# Side-chain changes in an antibody Fv modelled against Yarrowia arsenate reductase

Target, arsenate reductase (glutathione/glutaredoxin) from Yarrowia: MMTTAISPTTLRTWMDGAKRVCVVDVRDDDYNQGGHIRGAVNFPSANFTKSFEDLVETSASAEAVVFHCQFSQVRGPQCARYYESKIKALDSFKGQEVCVLSGGFNSWYDEFACTKYIER

Starting Fv: VH: QVQLQQSGAELARPGASVKLSCKASGYTFTSYYINWVKQRTGQGLEWIGEIIISMDFAYYNEKFKGKATLTADKSSSTAYMQLSSLTSEDSAVYFCTRVLLDTSRNTYTLEYWGQGTLVTVSA VL: QAVVTQESALTTSPGETVTLTCRSSTGAVTIRHYPNWVQEKPDHLFTGLIGGTSTRVPGVPARFSGSLIGDKAALTITGAQTEDEAIYFCALVYSAEFVFGGGTKLTVL

The two are predicted to dock like this:
């Protein structure tokens, strides 16, 4: 039930496999600096609570929801915690993994720069 | 030099409400979580709830829903807990504690604790 | 309703190694319970020691270590000191909520 950190390698493996993954980029004005993770949706942390219902609709079919910001030290973990707490009572979300990408977009870029795993 | 300074003891009558404060210093208030814990004399600790400061969002132990209300004031770096409809069962020492979620280590840690606020409910 | 169980009391001597344990009524304690250890000294002085099984809170002396032993969480004090006399609480996370054990009174004679 608690938020789990996953590595860039683990997330890449999930993205290439059959697992239904929703990647949530919570960056604000810093969104898309250096690109974003392929297929990620942007729900800026500054308005995250107001956008939550839209995210619930977007993430409804996902087996895992992976949150990140630039470094995944503050914004990513807090948004993930909020999300996890709000979906706790939702039966249709039972079993959904709530994760944070360790090291955020910075670590993703370090590993996957110049690959198909970054979009602009 | 992380400090959580709690407000002074409260003496209240049944049916009243009290609002306890927890002033944080020595760190970035919005980057952490505040949890509240109850300790009755001769009994263990009960977790009351958590507030995510940056989002002004609280969630609660089912036992304390309707009893406790958690809020925070970012400008004064102060967390609050209001206890309503007091009974003798609410007589206890109440603590705030700073919680760190460290995703690189997969930890969720009750790090630093306030000194506690004694609440006494008597007729 | 999960119950977290600890020894009610343990006695040790200065310089000795002592291990406190923390058991869950729901089964084996795992890293997903995020075991925490908290020290209470007289006049309600609470100090976090360990979170996430084995991670020390900054400033906590190295003699305190956390681990999983069998199906329990454990706090080990290697080379106990007289100032370690205190009550030690374990806390485990269930469904995003902390549940505390009853506490272990450690006496250092």
């Amino acid at each position: 039930m608690m938020t789990t950190a996953i590595s860039p390698t683990t997330l890449r493996t999930w993205m290439d496999g059959a697992k239904r993954v929703c990647v949530v980029d919570v960056r604000d004005d810093d969104y898309n600096q250096g690109g974003h993770i392929r297929g990620a949706v942007n729900f800026p942390s500054a308005n995250f609570t107001k956008s939550f219902e839209d995210l619930v609709e977007t993430s409804a079919s996902a087996e895992a929801v992976v949150f990140h910001c630039q470094f995944s030290q503050v914004r990513g973990p807090q948004c993930a915690r909020y999300y996890e707490s709000k979906i706790k009572a939702l039966d249709s979300f039972k079993g959904q993994e709530v994760c944070v990408l360790s090291g955020g977009f910075n670590s993703w870029y370090d590993e996957f720069a110049c690959t198909k795993y970054i979009e602009r | 030099q992380v400090q959580l300074q709690q407000s002074g003891a409260e003496l209240a009558r049944p049916g009243a409400s009290v609002k306890l404060s927890c002033k944080a210093s020595g760190y970035t208030f919005t980057s952490y979580y505040i949890n509240w814990v109850k300790q009755r004399t001769g009994q263990g600790l009960e977790w009351i709830g958590e507030i995510i400061i940056s989002m002004d969002f609280a969630y609660y132990n089912e036992k304390f829903k309707g009893k406790a209300t958690l809020t925070a004031d970012k400008s004064s770096s102060t967390a609050y807990m209001q206890l309503s409809s007091l009974t003798s069962e609410d007589s206890a020492v109440y603590f705030c504690t700073r919680v760190l979620l460290d995703t690189s280590r997969n930890t969720y840690t009750l790090e630093y604790w306030g000194q506690g606020t004694l609440v006494t409910v008597s007729a | 309703q999960a119950v977290v169980t600890q020894e009610s009391a343990l006695t040790t001597s200065p310089g000795e190694t002592v291990t406190l344990t923390c058991r869950s009524s729901t089964g084996a304690v795992t890293i997903r319970h995020y075991p925490n250890w908290v020290q209470e000294k007289p006049d309600h002085l609470f100090t976090g020691l360990i979170g996430g099984t084995s991670t020390r809170v900054p400033g906590v002396p190295a003699r305190f270590s956390g681990s999983l032993i069998g199906d329990k969480a454990a706090l080990t004090i290697t080379g106990a000191q007289t100032e370690d006399e205190a009550i030690y609480f374990c806390a485990l996370v269930y469904s995003a909520e902390f549940v505390f054990g009853g506490g272990t009174k450690l006496t250092v004679l």

The site comprised a helical stretch of the target from Pro77 to Lys88, nearby Phe48, Thr49 and Val100, the loop carrying Ser72 and Val74, and the N-terminus. CDR-H2 lay against the helix, while CDR-H3 and CDR-L1 reached the N-terminal residues.

All structures and effects on binding were computed, not measured. Binder residues are labelled VH or VL, unlabelled residues belong to the target, and numbering is sequential along each chain. Each step modified the best design so far, termed the incumbent.

## 1. VH 55, VH 108 and VL 96

The first step combined VH p.Met55His/VH p.Tyr108Ile/VL p.Ala96Trp. VH Met55 had nestled among Phe48, Thr49, Gln78, Cys79 and Tyr82. VH Tyr108 had touched Met2 and, like the VL Ala96 backbone, hydrogen-bonded to Arg81.

The variant scored far below the starting design and was discarded. It could not be placed reliably on the target. Histidine may have suited the largely hydrophobic patch poorly, but the changes were not separated.

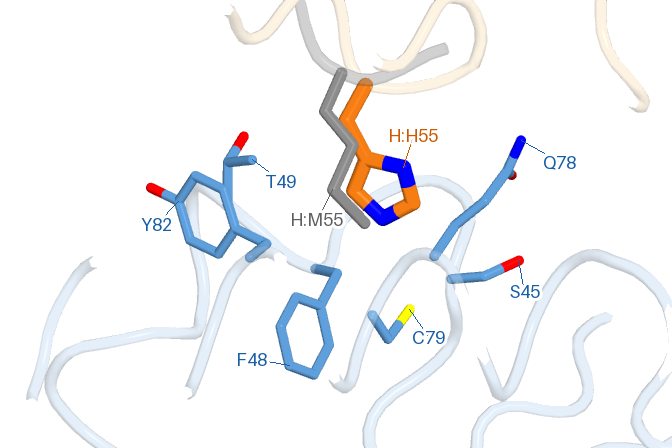
VH p.Met55His near Phe48, Cys79 and Tyr82, with the old side chain in gray, the new one in orange and target residues in blue. Dashes in these pictures mark polar contacts in a single prediction; some don't hold up in repeat predictions, and the text doesn't count them.

## 2. VH 57 and VH 103

Before VH p.Phe57His/p.Thr103Asn, the phenylalanine had rested against Tyr82, Ser85 and Lys86. The threonine had hydrogen-bonded to the Ser72 backbone and contacted Pro77 and Val100.

Predicted binding was greatly reduced, and the starting design remained. No dependable complex emerged, although weaker nonpolar packing at either position was a plausible cause.

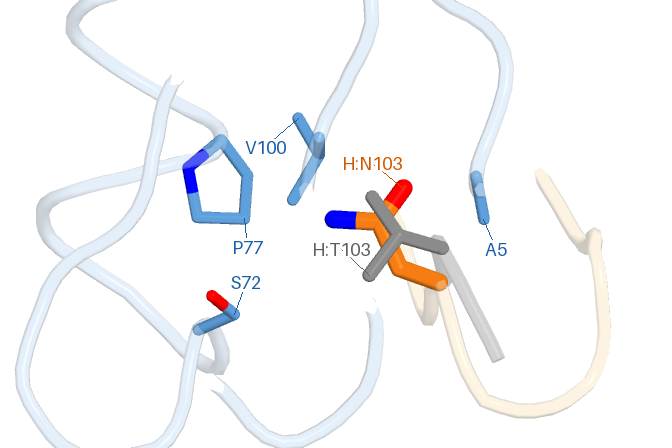
VH p.Thr103Asn beside Ser72, Pro77 and Val100.

## 3. VH 59

VH p.Tyr59Gln replaced a CDR-H2 tyrosine that had lain against Arg81 and hydrogen-bonded to it.

Predicted binding improved, and the variant became the incumbent. VH Gln59 hydrogen-bonded to Ser85 instead, suggesting that a flexible amide suited this polar part of the helix better than a rigid ring.

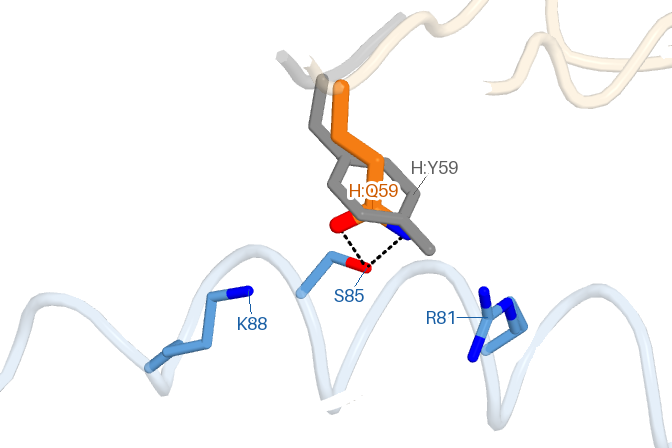
VH p.Tyr59Gln with Arg81, Ser85 and Lys88.

## 4. VL 34

In CDR-L1, VL p.Tyr34Ile removed a ring that had leaned on Met2.

Predicted binding was essentially unchanged, so the tyrosine was kept. The isoleucine made no persistent contact with the target, implying that the lost packing had contributed little in this design.

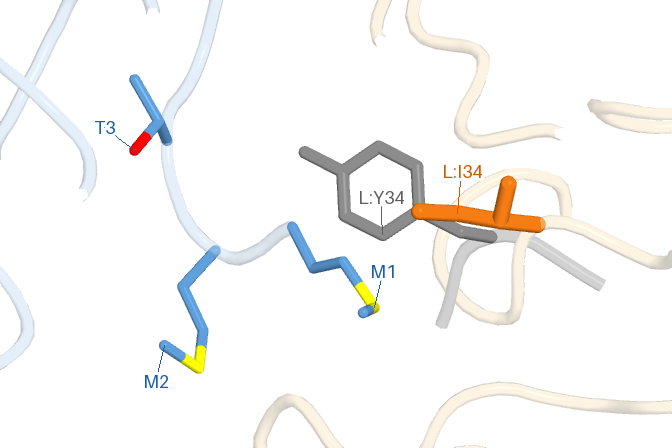
VL p.Tyr34Ile near Met1, Met2 and Thr3.

## 5. VH 31, VH 52 and VL 95

This step introduced VH p.Ser31Asp/VH p.Ile52Asn/VL p.Ser95Phe. VH Ser31 had touched Val74, VH Ile52 had sat against Gln78, Arg81 and Tyr82, and the VL Ser95 backbone had hydrogen-bonded to Lys88.

The combination scored far below the incumbent and was dropped. Its position on the target was uncertain. Placing a polar amide where isoleucine had covered the helix may have been costly, though no change was tested alone.

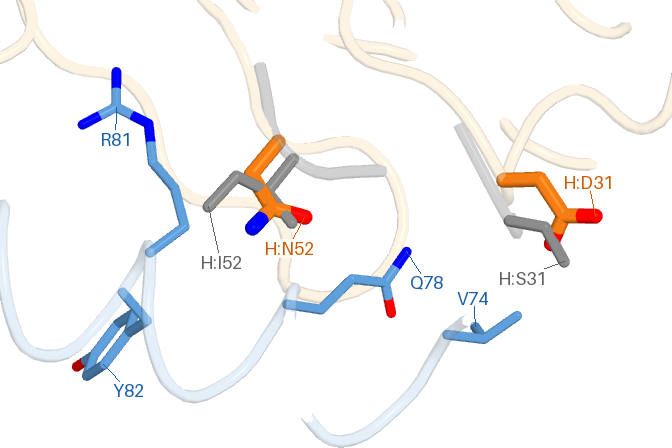
VH p.Ser31Asp/p.Ile52Asn with Val74, Gln78, Arg81 and Tyr82.

## 6. VH 59 and VH 101

VH p.Gln59Tyr/p.Leu101Ala reverted the glutamine bonded to Ser85 and shortened a CDR-H3 leucine that had only grazed Pro77.

The pair was predicted to weaken binding sharply and was rejected. VH Tyr59 regained its Arg81 hydrogen bond and touched Ser85, while VH Ala101 had no lasting contact. A new hydrogen bond from VL Arg32 to Thr4 and a salt bridge from VL Glu97 to Lys88 did not compensate. Undoing step 3 probably explained part of the loss, and alanine's short reach may have added to it.

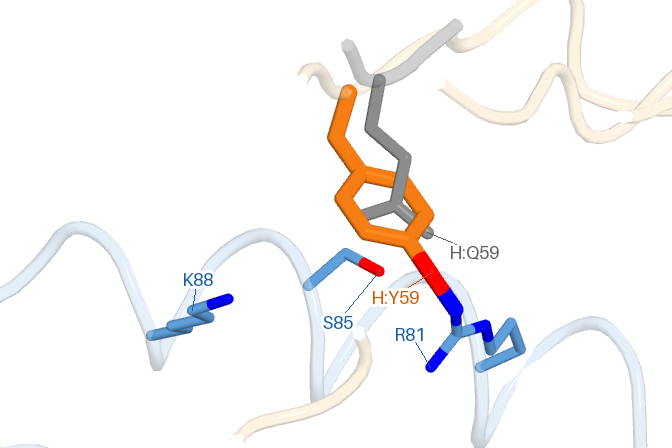
VH p.Gln59Tyr beside Arg81, Ser85 and Lys88.

## 7. VH 55, VH 103 and VH 106

In VH p.Met55Val/p.Thr103Leu/p.Asn106Met, the outgoing methionine had contacted Phe48, Gln78, Cys79 and Tyr82. The threonine had only brushed Ala5, Ser72, Pro77 and Val100, and the asparagine had lacked a regular partner.

Predicted binding fell steeply, leaving the incumbent in place. Without a trustworthy structure, the cause remained open. Valine may have been too short for the Phe48 patch, or leucine too bulky and nonpolar beside Ser72.

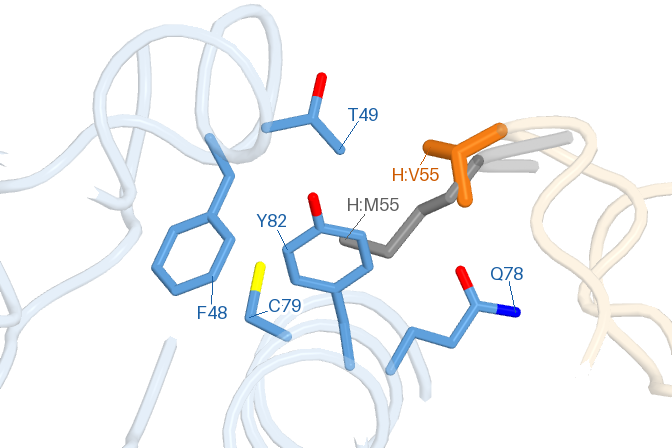
VH p.Met55Val, overlaid on the earlier design's pose, near Phe48, Cys79 and Tyr82.

## 8. VH 31 and VH 52

VH p.Ser31Gly/p.Ile52Val trimmed the serine against Val74 and the isoleucine against Gln78, Arg81 and Tyr82.

The variant scored below the incumbent and was not retained. VH Gly31 only skimmed Val74 and Gln78, and VH Val52 kept just the Gln78 contact. Reduced coverage of this surface apparently outweighed new CDR-H3 interactions with Ser72, Gln73 and Pro77.

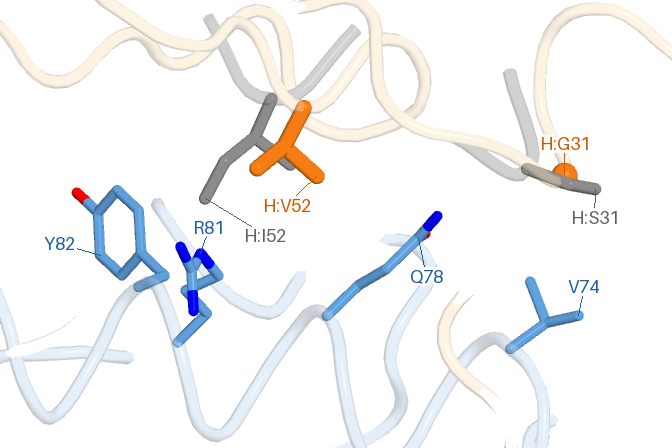
VH p.Ser31Gly/p.Ile52Val with Val74, Gln78, Arg81 and Tyr82.

## 9. VH 101

VH p.Leu101Phe put an aromatic ring in place of the leucine that had lightly touched Pro77.

The change was predicted to strengthen binding and was carried forward. VH Phe101 packed against Thr3, Thr4 and Pro77. Nearby, VH Thr103 gained hydrogen bonds with Ser72 and Ser102 and VH Asn106 reached Thr4, although VH Tyr108 lost its bond to Arg81. The larger side chain probably filled space between the helix and the N-terminal strand, helping to seat CDR-H3.

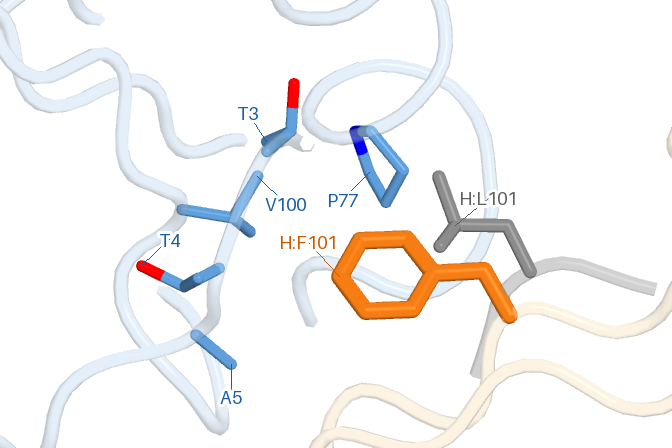
VH p.Leu101Phe among Thr3, Thr4, Ala5, Pro77 and Val100.

## 10. VH 52, VH 103 and VL 34

Next came VH p.Ile52Tyr/VH p.Thr103Glu/VL p.Tyr34Gln. VH Ile52 had contacted Gln78, Arg81 and Tyr82, and VL Tyr34 had touched Met2. VH Thr103 had hydrogen-bonded to the Ser72 backbone and, through its own backbone, to Ser102.

Predicted binding was much reduced, and the incumbent stood. VH Tyr52 contacted only Arg81, VH Glu103 lay against Ser102 without those hydrogen bonds, and VL Gln34 had no stable partner. The VH Ser31 contact with Val74 and the VH Gln59 bond to Ser85 also disappeared, suggesting that the larger VH side chains had disturbed the fit.

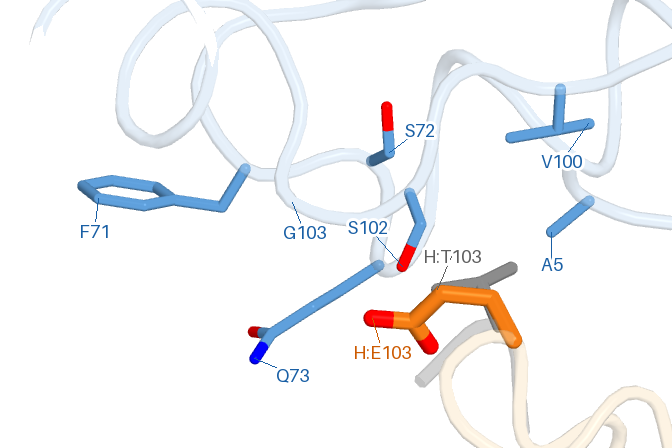
VH p.Thr103Glu near Ser72, Val100 and Ser102.

## 11. VH 33 and VH 103

VH p.Tyr33Phe/p.Thr103Ser removed a hydroxyl from the ring against Gln78 and a methyl from the threonine bonded to Ser72 and Ser102.

The variant scored above the incumbent and replaced it. VH Phe33 contacted Arg81 as well as Gln78, while VH Ser103 kept the hydrogen bonds and packed against Ser72. VH Phe101 exchanged Thr4 for Val100, and VH Asn106 hydrogen-bonded to Thr4. Either trimming could have allowed a closer fit while preserving the useful group, the ring in one case and the hydroxyl in the other.

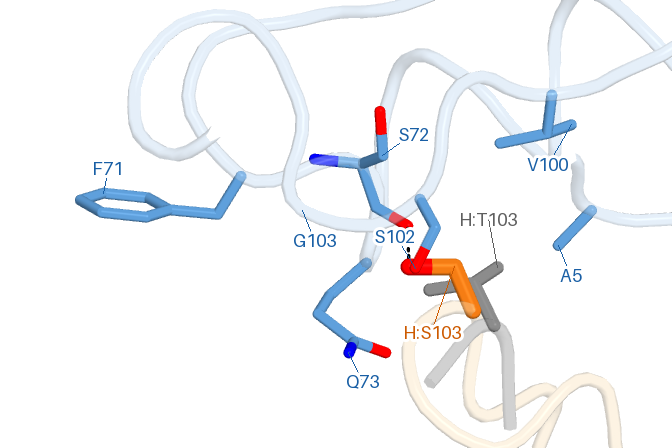
VH p.Thr103Ser near Ser72, Val100 and Ser102.

## 12. VH 50

VH p.Glu50Trp replaced the CDR-H2 glutamate that had formed a salt bridge with Arg81.

Predicted binding was reduced, so the glutamate stayed. Tryptophan lay against Arg81 but offered no opposite charge, and the VH Asn106 bond to Thr4 was lost. Ring packing appeared to be an inadequate substitute for the ion pair.

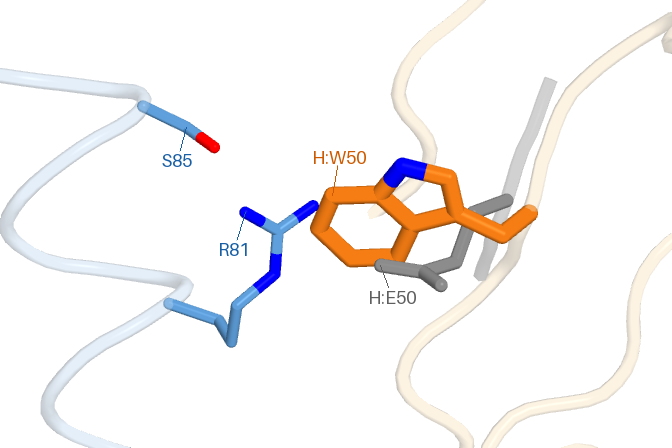
VH p.Glu50Trp beside Arg81 and Ser85.

## 13. VH 31, VH 108 and VL 96

This step combined VH p.Ser31Asp/VH p.Tyr108Phe/VL p.Ala96Gly. The serine had touched Val74, and the tyrosine had contacted Met2 and hydrogen-bonded to the Thr3 backbone. The alanine had made only glancing contact with Met1, Met2 and Lys88.

Predicted binding improved, and all three changes were adopted. VH Asp31 still touched Val74, VH Phe108 packed against Met2 and Thr3, and the VL Gly96 backbone hydrogen-bonded to Arg81. VL Arg32 also bonded to the Met2 backbone, and VL Glu97 formed a salt bridge with Lys88. Glycine's flexibility may have helped CDR-L3 settle against the helix, but individual contributions were unresolved. Aspartate's acceptance here suggested that it had not alone caused the loss in step 5.

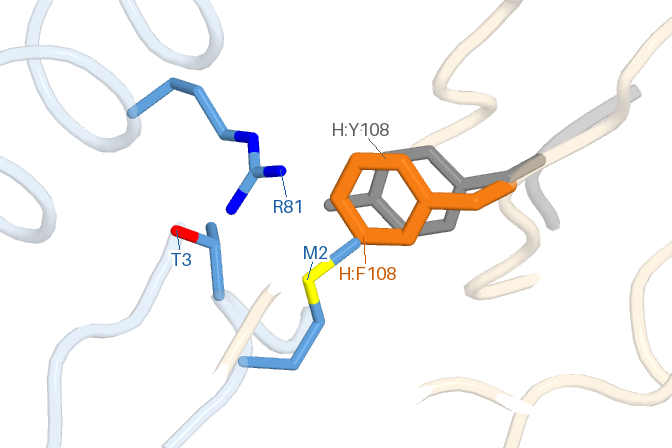
VH p.Tyr108Phe with Met2, Thr3 and Arg81.

## 14. VH 101

VH p.Phe101Leu restored leucine where the ring had come to rest against Ala5, Pro77 and Val100.

The reversion scored far below the incumbent and was discarded. Leucine reached only Pro77. Despite some new packing elsewhere, VH Ser103 lost its bond to Ser102, VH Asn106 its bond to Thr4, and VH Ile52 its contact with Gln78. Together with step 9, this suggested that the ring both filled space and supported the surrounding loop.

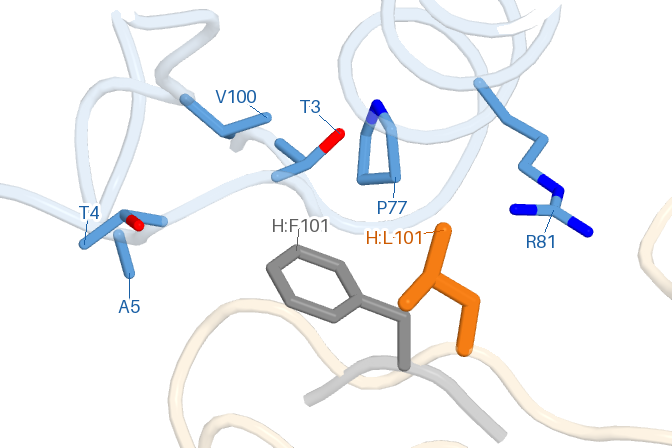
VH p.Phe101Leu among Ala5, Pro77 and Val100.

## 15. VH 54, VH 106 and VL 95

The changes were VH p.Ser54Pro/VH p.Asn106Val/VL p.Ser95Tyr. VH Ser54 had hydrogen-bonded to Gln78, VH Asn106 to Thr4 and the Ala5 backbone, and the VL Ser95 backbone to Lys88.

The set was predicted to weaken binding and was not kept. VH Pro54 merely packed against Gln78 and VH Val106 scarcely reached Ala5, whereas VL Tyr95 preserved the backbone bond. CDR-L1 also lost hydrogen bonds to Met2 and Thr4. Removing the polar VH side chains was a likely cause, though neither was tested alone.

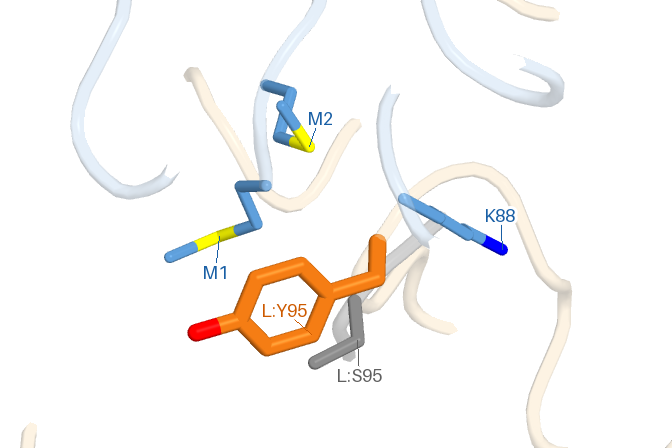
VL p.Ser95Tyr near Met1, Met2 and Lys88.

## Final design and target preferences

The best design came from step 13 and scored far above the start, with a confidently modelled interface. It carried VH p.Ser31Asp/p.Tyr33Phe/p.Tyr59Gln/p.Leu101Phe/p.Thr103Ser/p.Tyr108Phe and VL p.Ala96Gly.

Final Fv: VH: QVQLQQSGAELARPGASVKLSCKASGYTFTDYFINWVKQRTGQGLEWIGEIIISMDFAQYNEKFKGKATLTADKSSSTAYMQLSSLTSEDSAVYFCTRVLFDSSRNTFTLEYWGQGTLVTVSA VL: QAVVTQESALTTSPGETVTLTCRSSTGAVTIRHYPNWVQEKPDHLFTGLIGGTSTRVPGVPARFSGSLIGDKAALTITGAQTEDEAIYFCALVYSGEFVFGGGTKLTVL

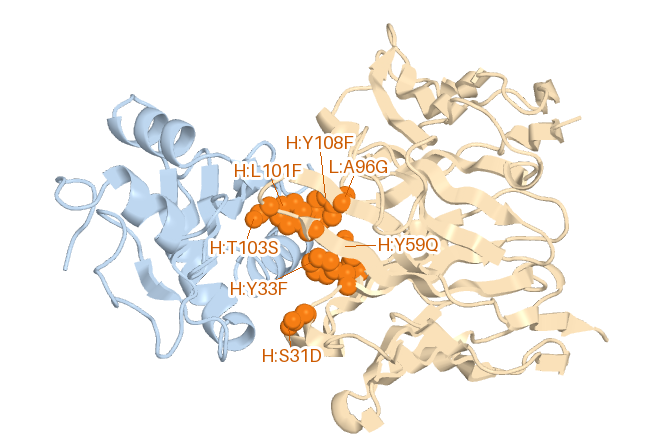
The final complex, with the target in pale blue, the binder in pale orange and side chains that differ from the start as orange spheres.

The clearest evidence came from single changes. The predictions favored an aromatic ring at VH 101 between Ala5, Pro77 and Val100, a carboxylate at VH 50 opposite Arg81, and glutamine over tyrosine at VH 59 near Ser85.

Less directly, the combined changes pointed to hydrophobic VH Ile52, VH Met55 and VH Phe57 around Tyr82. Alongside these, the predictions favored compact hydrogen-bonding residues: VH Ser54 at Gln78, VH Ser103 at Ser72, and VH Asn106 at Thr4 and Ala5. Phenylalanines at VH 33 and VH 108, aspartate at VH 31 and glycine at VL 96 were favored only as members of groups.

The predictions argued against shrinking VH 101 or removing the charge at VH 50. More tentatively, they disfavored making the hydrophobic CDR-H2 residues polar, altering the size of VH 52, or placing anything larger than threonine at VH 103.